Interviewer: The target is a PD(D/E)XK endonuclease domain-containing protein from Terriglobales, and the binder is an 86-residue minibinder.

Target: MAPMKNQGLSTAVKSTGIKDRGHQTQWAAQFAVASELCKRGYEVAFTSGHTTPVADLMVVSPIAKKMFLVDVKGLYRKNPWLINRKLQREDLYYVLAYVPQNEPNQFFIMTQQQTMQLIQDNLNKRSKADDYRVTGFAFNVASPYSVSPYGEWKTLPK

Starting design: SKEEIEKMNDKMSDEEQFDYVDDKFPKVYKELKKLKDDKELFEKVKEELKEKLFEGMPFIDGDNFDFLKKEFKKMVDRIRYGEENQ

The two are predicted to dock like this:
């Protein structure tokens, strides 16, 4: 987002509460994900400053040089992953990043299709007829997509 | 107090946190939709419901808080400008 998220820089700096850490958590998550991608040979560009960014990161794979997009969802605490359903894109991936202050980071890597399927499964399991639904899933639903801190991120293009 | 809120947040499971959001947002949508044709009352009730909705979410991390603020705006826009917005 091109404009500042807060009403003013001084206002954002004055607050240290958990709710006030939202933009810090997002930065921490994006930097952590970008760092892990760079370690694995990926070329990474941030999309900050674009008027209508599709994703947080633009990435080029290290071997095939395939260009793809990464959307980063950052959590400071083990809260639900809240993610909108979007039109299908085969070049878009989600990296869910748990970035706590006092524990190692955890990452969960999913294709857009996998993410949309988990969202749909969660909606189906909860069986509500409401006209408006918030989409996502509980924190631990992402567990099957966890990646090793030292391993290949196999879901991503090579 | 923030300390009491954080203790409450620490006691809720992943599913309970999601259940709260999944219960409250649709209810707010339904209430606001009923007021679609009364612009003055809509705006007044909208502000009251927004305040209550977010005050009741002590468990929300910053990223989720920003997400839900955007969702609330989308909800309001959908009602005011029609479902043709999406």
């Amino acid at each position: 987002m091109a404009p500042m998220k807060n009403q003013g820089l001084s206002t954002a700096v004055k607050s240290t509460g958990i709710k006030d850490r939202g933009h810090q958590t997002q930065w921490a998550a994006q930097f952590a994900v970008a760092s892990e991608l760079c370690k694995r040979g990926y070329e990474v560009a941030f999309t900050s400053g674009h008027t209508t960014p599709v994703a947080d990161l633009m990435v080029v794979s290290p071997i095939a040089k395939k260009m793809f997009l990464v959307d980063v969802k950052g959590l400071y605490r083990k809260n639900p992953w809240l993610i909108n359903r979007k039109l299908q894109r085969e070049d878009l991936y989600y990296v869910l990043a748990y970035v706590p202050q006092n524990e190692p980071n955890q990452f969960f890597i999913m294709t857009q299709q996998q993410t949309m399927q988990l969202i749909q499964d969660n909606l189906n399991k909860r069986s509500k007829a409401d006209d408006y639904r918030v989409t996502g899933f509980a924190f631990n639903v992402a567990s099957p997509y966890s990646v090793s801190p030292y391993g290949e991120w196999k879901t991503l293009p090579k | 107090s923030k300390e009491e809120i954080e203790k409450m947040n620490d006691k809720m499971s992943d599913e309970e946190q999601f259940d709260y959001v999944d219960d409250k947002f649709p209810k707010v949508y339904k209430e606001l939709k009923k007021l679609k044709d009364d612009k003055e009352l809509f705006e007044k009730v909208k502000e009251e419901l927004k305040e209550k909705l977010f005050e009741g979410m002590p468990f929300i991390d910053g990223d989720n808080f920003d997400f839900l603020k955007k969702e609330f705006k989308k909800m309001v826009d959908r009602i005011r400008y029609g479902e043709e917005n999406q």

How does it sit?

Designer: Its helices 2 and 4 lie against the target's loops. Binder Phe18 nestles among target Pro80, Leu82 and Phe137, while binder Phe25, Tyr29 and Met75 gather around target Tyr132. All structures and binding effects here are computed, not measured.

Interviewer: What does F25Y do in helix 2?

Designer: It is predicted to be very damaging. Binder Phe25 rests against target Tyr132 and Val134, and this patch may have no room for a polar hydroxyl. That is an inference, since the variant has no reliable pose.

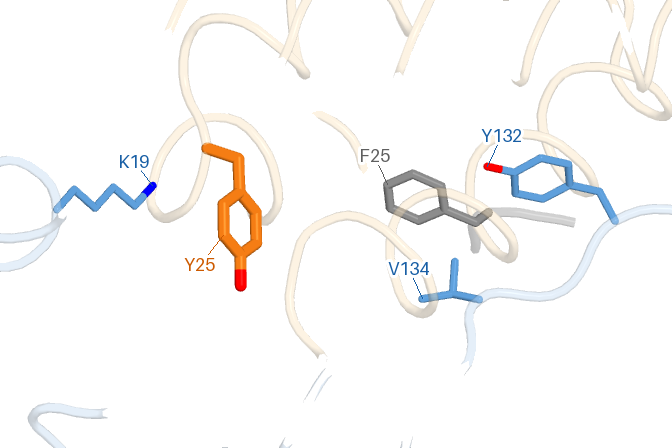
F25Y overlaid on the earlier pose, with the old side chain gray, the new one orange, and target Lys19, Tyr132 and Val134 blue. Each close-up shows one of several predicted models, with close polar atoms joined by dashes; the text goes by what most predictions agree on, which may be fewer bonds.

Interviewer: And K33L, farther along that helix?

Designer: Predicted binding is sharply reduced. Binder Lys33 forms a salt bridge with target Asp131, which uncharged leucine cannot make. That loss is a plausible cause, though the variant cannot be placed with confidence.

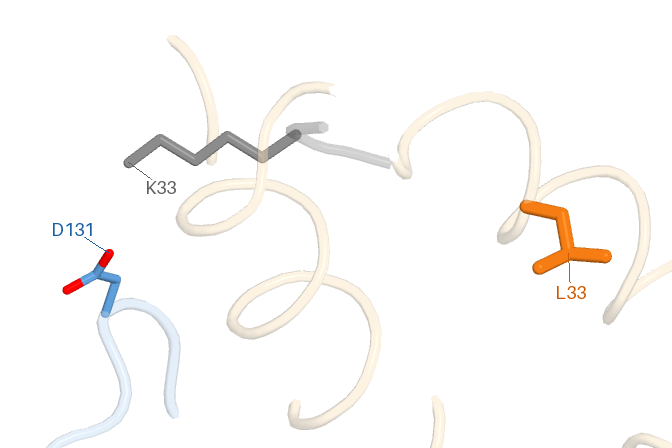
K33L overlaid on the earlier pose, beside target Asp131.

Interviewer: What about N64K+E71M in helix 4?

Designer: The pair is predicted to bind far more weakly. Binder Asn64 hydrogen-bonds to the backbone of target Pro80, and binder Glu71 to target Asn84 and Tyr132. A long lysine and a nonpolar methionine could disrupt those bonds, but the new pose is uncertain and neither change can be blamed alone.

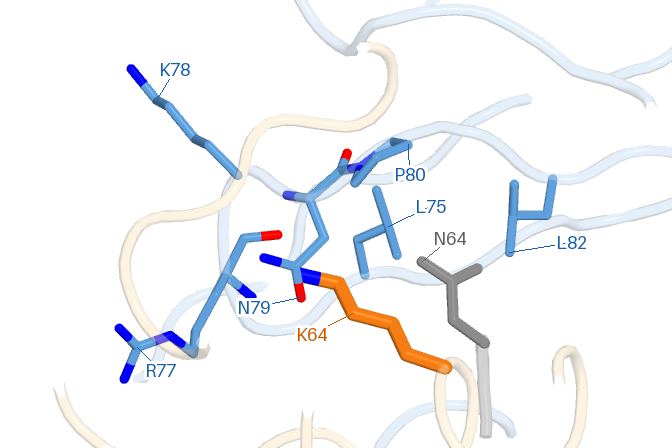
N64K overlaid on the earlier pose, near target Leu75, Asn79, Pro80 and Leu82.

Interviewer: How does D22N fare in helix 2?

Designer: It is predicted to be tolerated, without benefit, so the starting design stays. Salt bridges to target Lys128 and Arg133 give way to hydrogen bonds with the backbone of target Arg133 and Val134 as the pose shifts. The charge seems dispensable.

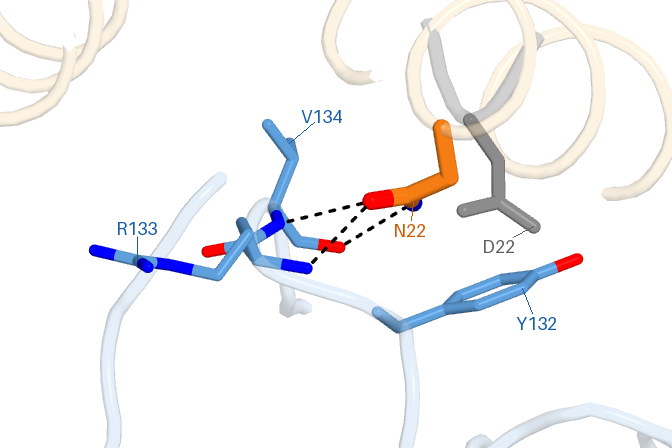
D22N with target Tyr132, Arg133 and Val134, the old binder overlaid on the new pose.

Interviewer: And P26V in the same helix?

Designer: Predicted binding is greatly improved, and this becomes the working design. The proline lies against target Asp130, while valine only grazes target Tyr132, so local contacts explain little. Valine restores a backbone amide hydrogen and may let the helix settle better. The binder shifts, its Asp22 gaining a hydrogen bond to the backbone of target Val134, and its Asp61 one to target Asn79.

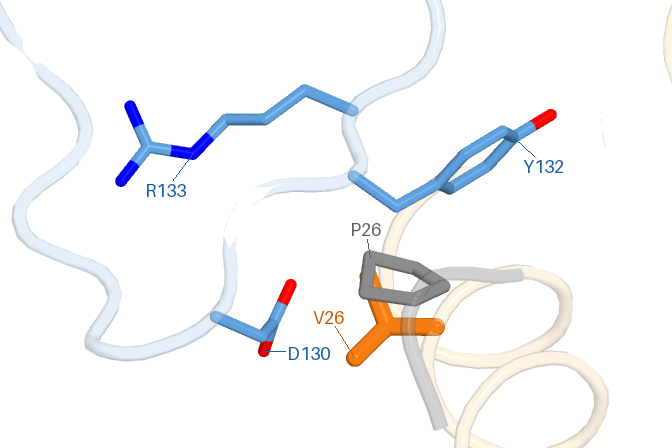
P26V with target Asp130, Tyr132 and Arg133.

Interviewer: What comes of N9Y+F59Q, in helix 1 and the loop before helix 4?

Designer: This variant is predicted to bind more tightly, and both changes join the working design. Binder Asn9 has no steady partner, whereas the longer tyrosine hydrogen-bonds to target Asn79. Binder Gln59 trades phenylalanine's packing against target Asn79 and Pro80 for a backbone hydrogen bond to that asparagine. The shifted pose also pairs binder Asp10 with target Arg77. Either change, or both, could be responsible.

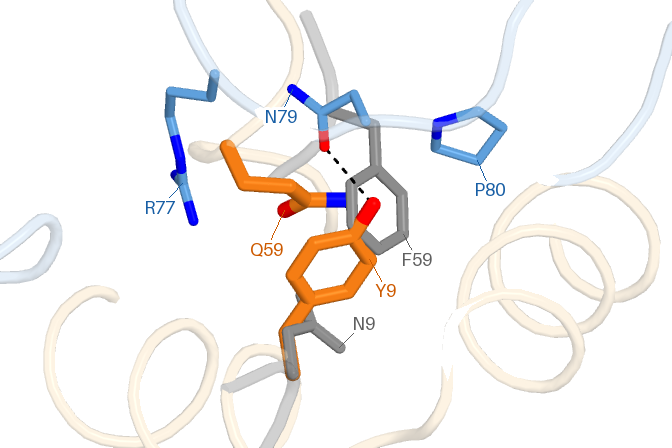
N9Y+F59Q with target Arg77, Asn79 and Pro80.

Interviewer: What about D61E in that loop?

Designer: Predicted binding is essentially unchanged, so Asp61 stays. It hydrogen-bonds to target Asn79 and the backbone of target Tyr76 and Arg77, while glutamate merely brushes target Arg21. New contacts elsewhere, including binder Phe18 against target Asn122, may compensate.

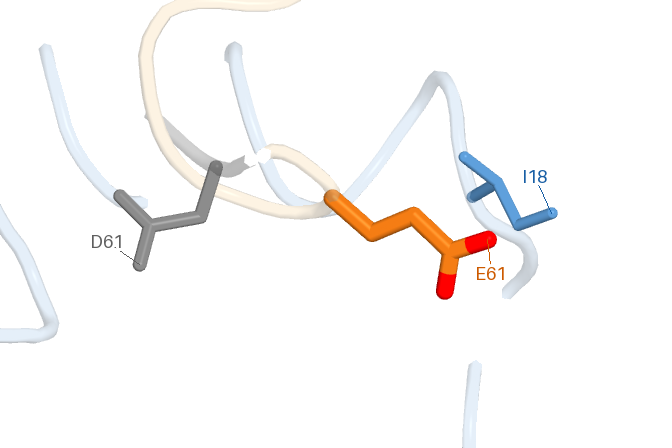
D61E with target Ile18, the old binder overlaid on the new pose.

Interviewer: And V21I in helix 2?

Designer: The change is predicted to be tolerated, but is not kept. Valine just reaches target Leu82, and the larger isoleucine packs against both it and target Pro80. Binder Val26 and Lys30 lose contact with target Asp130, however, perhaps cancelling the gain.

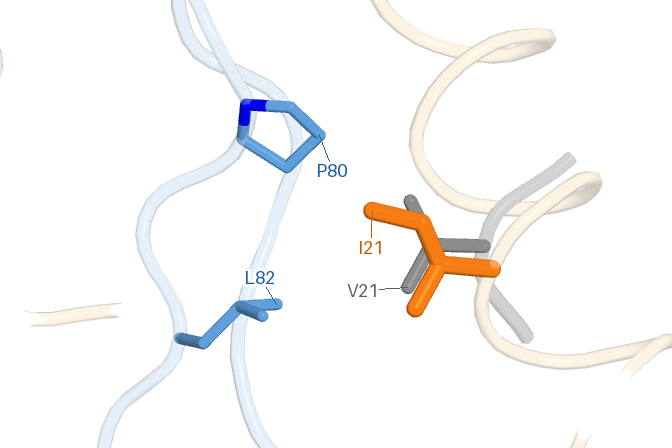
V21I with target Pro80 and Leu82.

Interviewer: What does E71Y do in helix 4?

Designer: It leaves predicted binding about level, and Glu71 remains. Glutamate hydrogen-bonds to target Tyr132, while tyrosine packs along target Tyr132, Arg133 and Val134 and bonds to their backbone. Meanwhile binder Phe25 loses target Tyr132, so the ring may simply trade contacts.

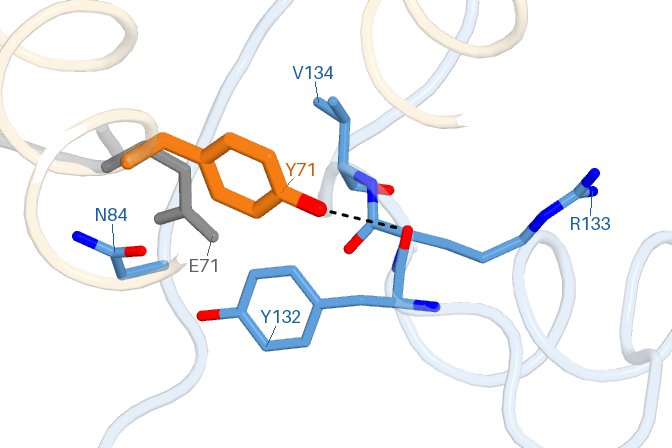
E71Y with target Asn84, Tyr132, Arg133 and Val134.

Interviewer: How about F18Q+D61Y, in helix 2 and the loop?

Designer: Together they are predicted to be very damaging. Glutamine keeps target Pro80 and Phe137 but loses the ring's packing against target Leu82, Arg126, Thr135 and Gly136. Binder Tyr61 finds no lasting partner, and the pose shifts. Since D61E sheds the loop contacts at little predicted cost, I suspect the missing phenylalanine, but nothing isolates it.

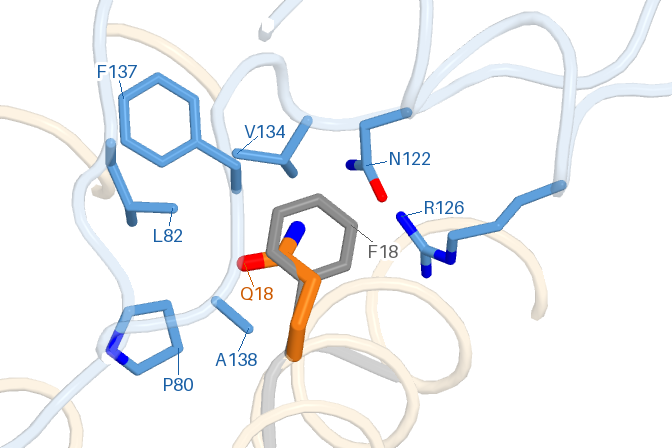
F18Q with target Pro80, Leu82, Arg126, Phe137 and Ala138.

Interviewer: And Q59H+K74S, in the loop and helix 4?

Designer: Predicted binding holds steady, and neither is adopted. Binder His59 keeps the hydrogen bond to target Asn79, which uses the binder's backbone and so need not depend on glutamine. Serine gives up only lysine's faint touch on target Asn84.

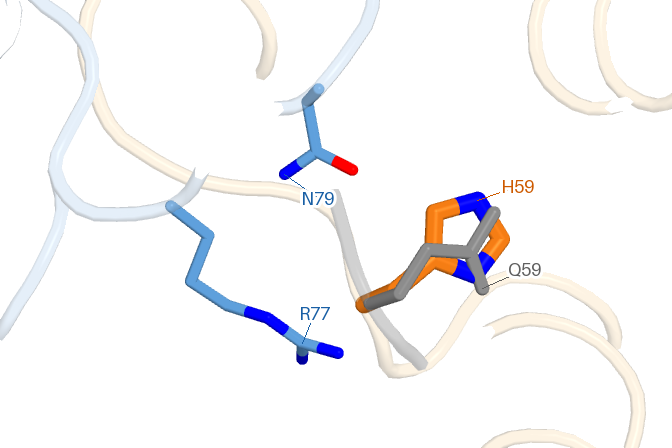
Q59H with target Arg77 and Asn79.

Interviewer: What happens with F67H+L68M in helix 4?

Designer: This pair is predicted to be tolerated, leaving the working design as it is. Binder Phe67 spans target Leu82, Ile83, Asn84 and Val134. Histidine keeps only Leu82, which binder Met68 touches more lightly than leucine does. Binder Phe18 and Val21 gain packing on this patch, possibly making up the difference.

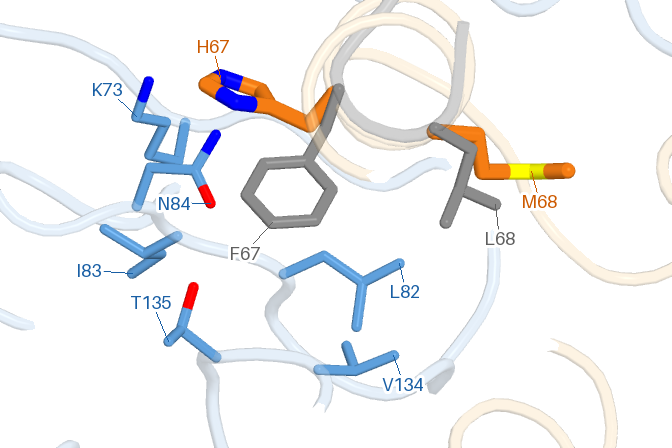
F67H+L68M with target Leu82, Ile83, Asn84 and Val134.

Interviewer: And V26P+Q59F, restoring two starting residues?

Designer: That variant is predicted to bind much more weakly. In the working design, Val26 packs against target Asp130 and Tyr132, which proline only skims. Binder Phe59 loses the backbone bond to target Asn79, and the pose moves. This fits the earlier suggestion that proline suits the helix poorly, though Q59F may contribute.

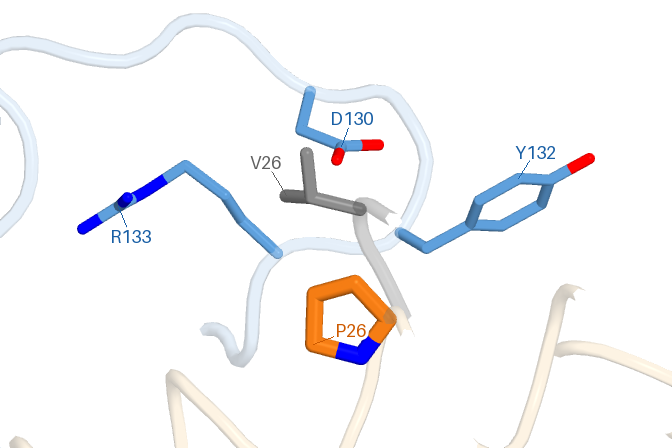
V26P with target Asp130, Tyr132 and Arg133.

Interviewer: What does I60A do in the loop?

Designer: It makes little difference to predicted binding and is not kept. Isoleucine hardly reaches target Asn79, and alanine has no steady contact, so there seems little to lose. The backbone bond to that asparagine passes from binder Gln59 to Pro58.

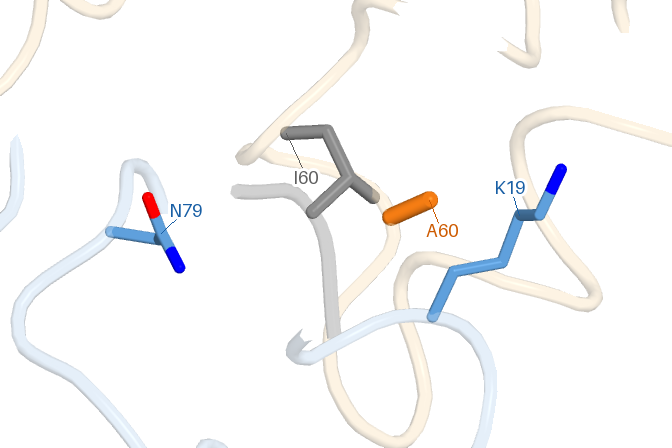
I60A with target Lys19 and Asn79.

Interviewer: How about E6I+D61L, in helix 1 and the loop?

Designer: Predicted binding is about unchanged, so neither carries forward. Binder Ile6 loses only a marginal contact with target Arg77. Binder Leu61 leans on target Asn79 without aspartate's hydrogen bonds, but in the shifted pose the backbone of binder Ile60 bonds to target Arg77 and Asn79, perhaps standing in.

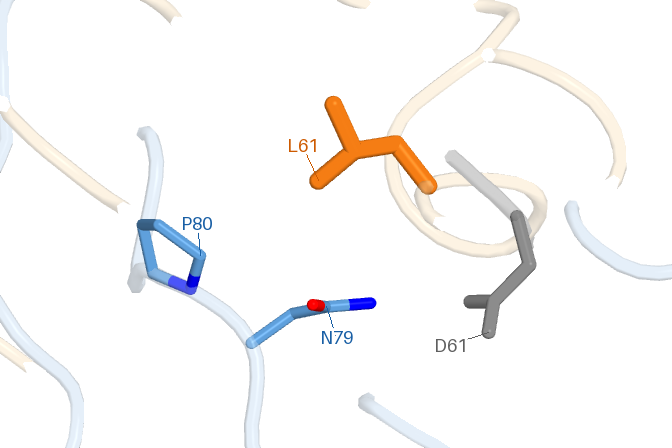
D61L with target Asn79 and Pro80, the old binder overlaid on the new pose.

Interviewer: Which design is best overall?

Designer: The one carrying N9Y+P26V+F59Q, which has a confidently modelled interface and is predicted to bind far more tightly than the start.

Final design: SKEEIEKMYDKMSDEEQFDYVDDKFVKVYKELKKLKDDKELFEKVKEELKEKLFEGMPQIDGDNFDFLKKEFKKMVDRIRYGEENQ

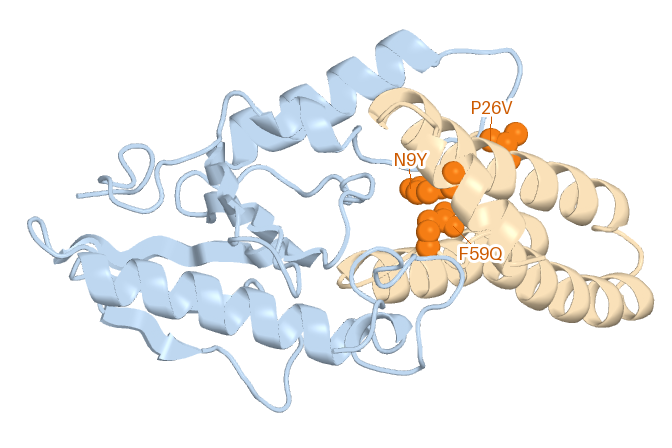
The final complex, with the target pale blue, the binder pale orange and the side chains changed by N9Y+P26V+F59Q as orange spheres.

Interviewer: So what does this target want from a binder?

Designer: The predictions favor a helix presenting Phe18 to the target's Pro80, Leu82 and Phe137, and Phe25 to its Tyr132 and Val134. On that helix they favor valine at 26 and a positive side chain at 33, facing target Asp131. Binder Tyr9 and Gln59 are favored as a pair, both hydrogen-bonding to target Asn79.

Binder positions 21, 22, 60, 61 and 71 accept some substitution, but extra contacts there bring no predicted gain. The things to avoid are proline at 26, tyrosine at 25, leucine at 33, and the combinations N64K+E71M and F18Q+D61Y.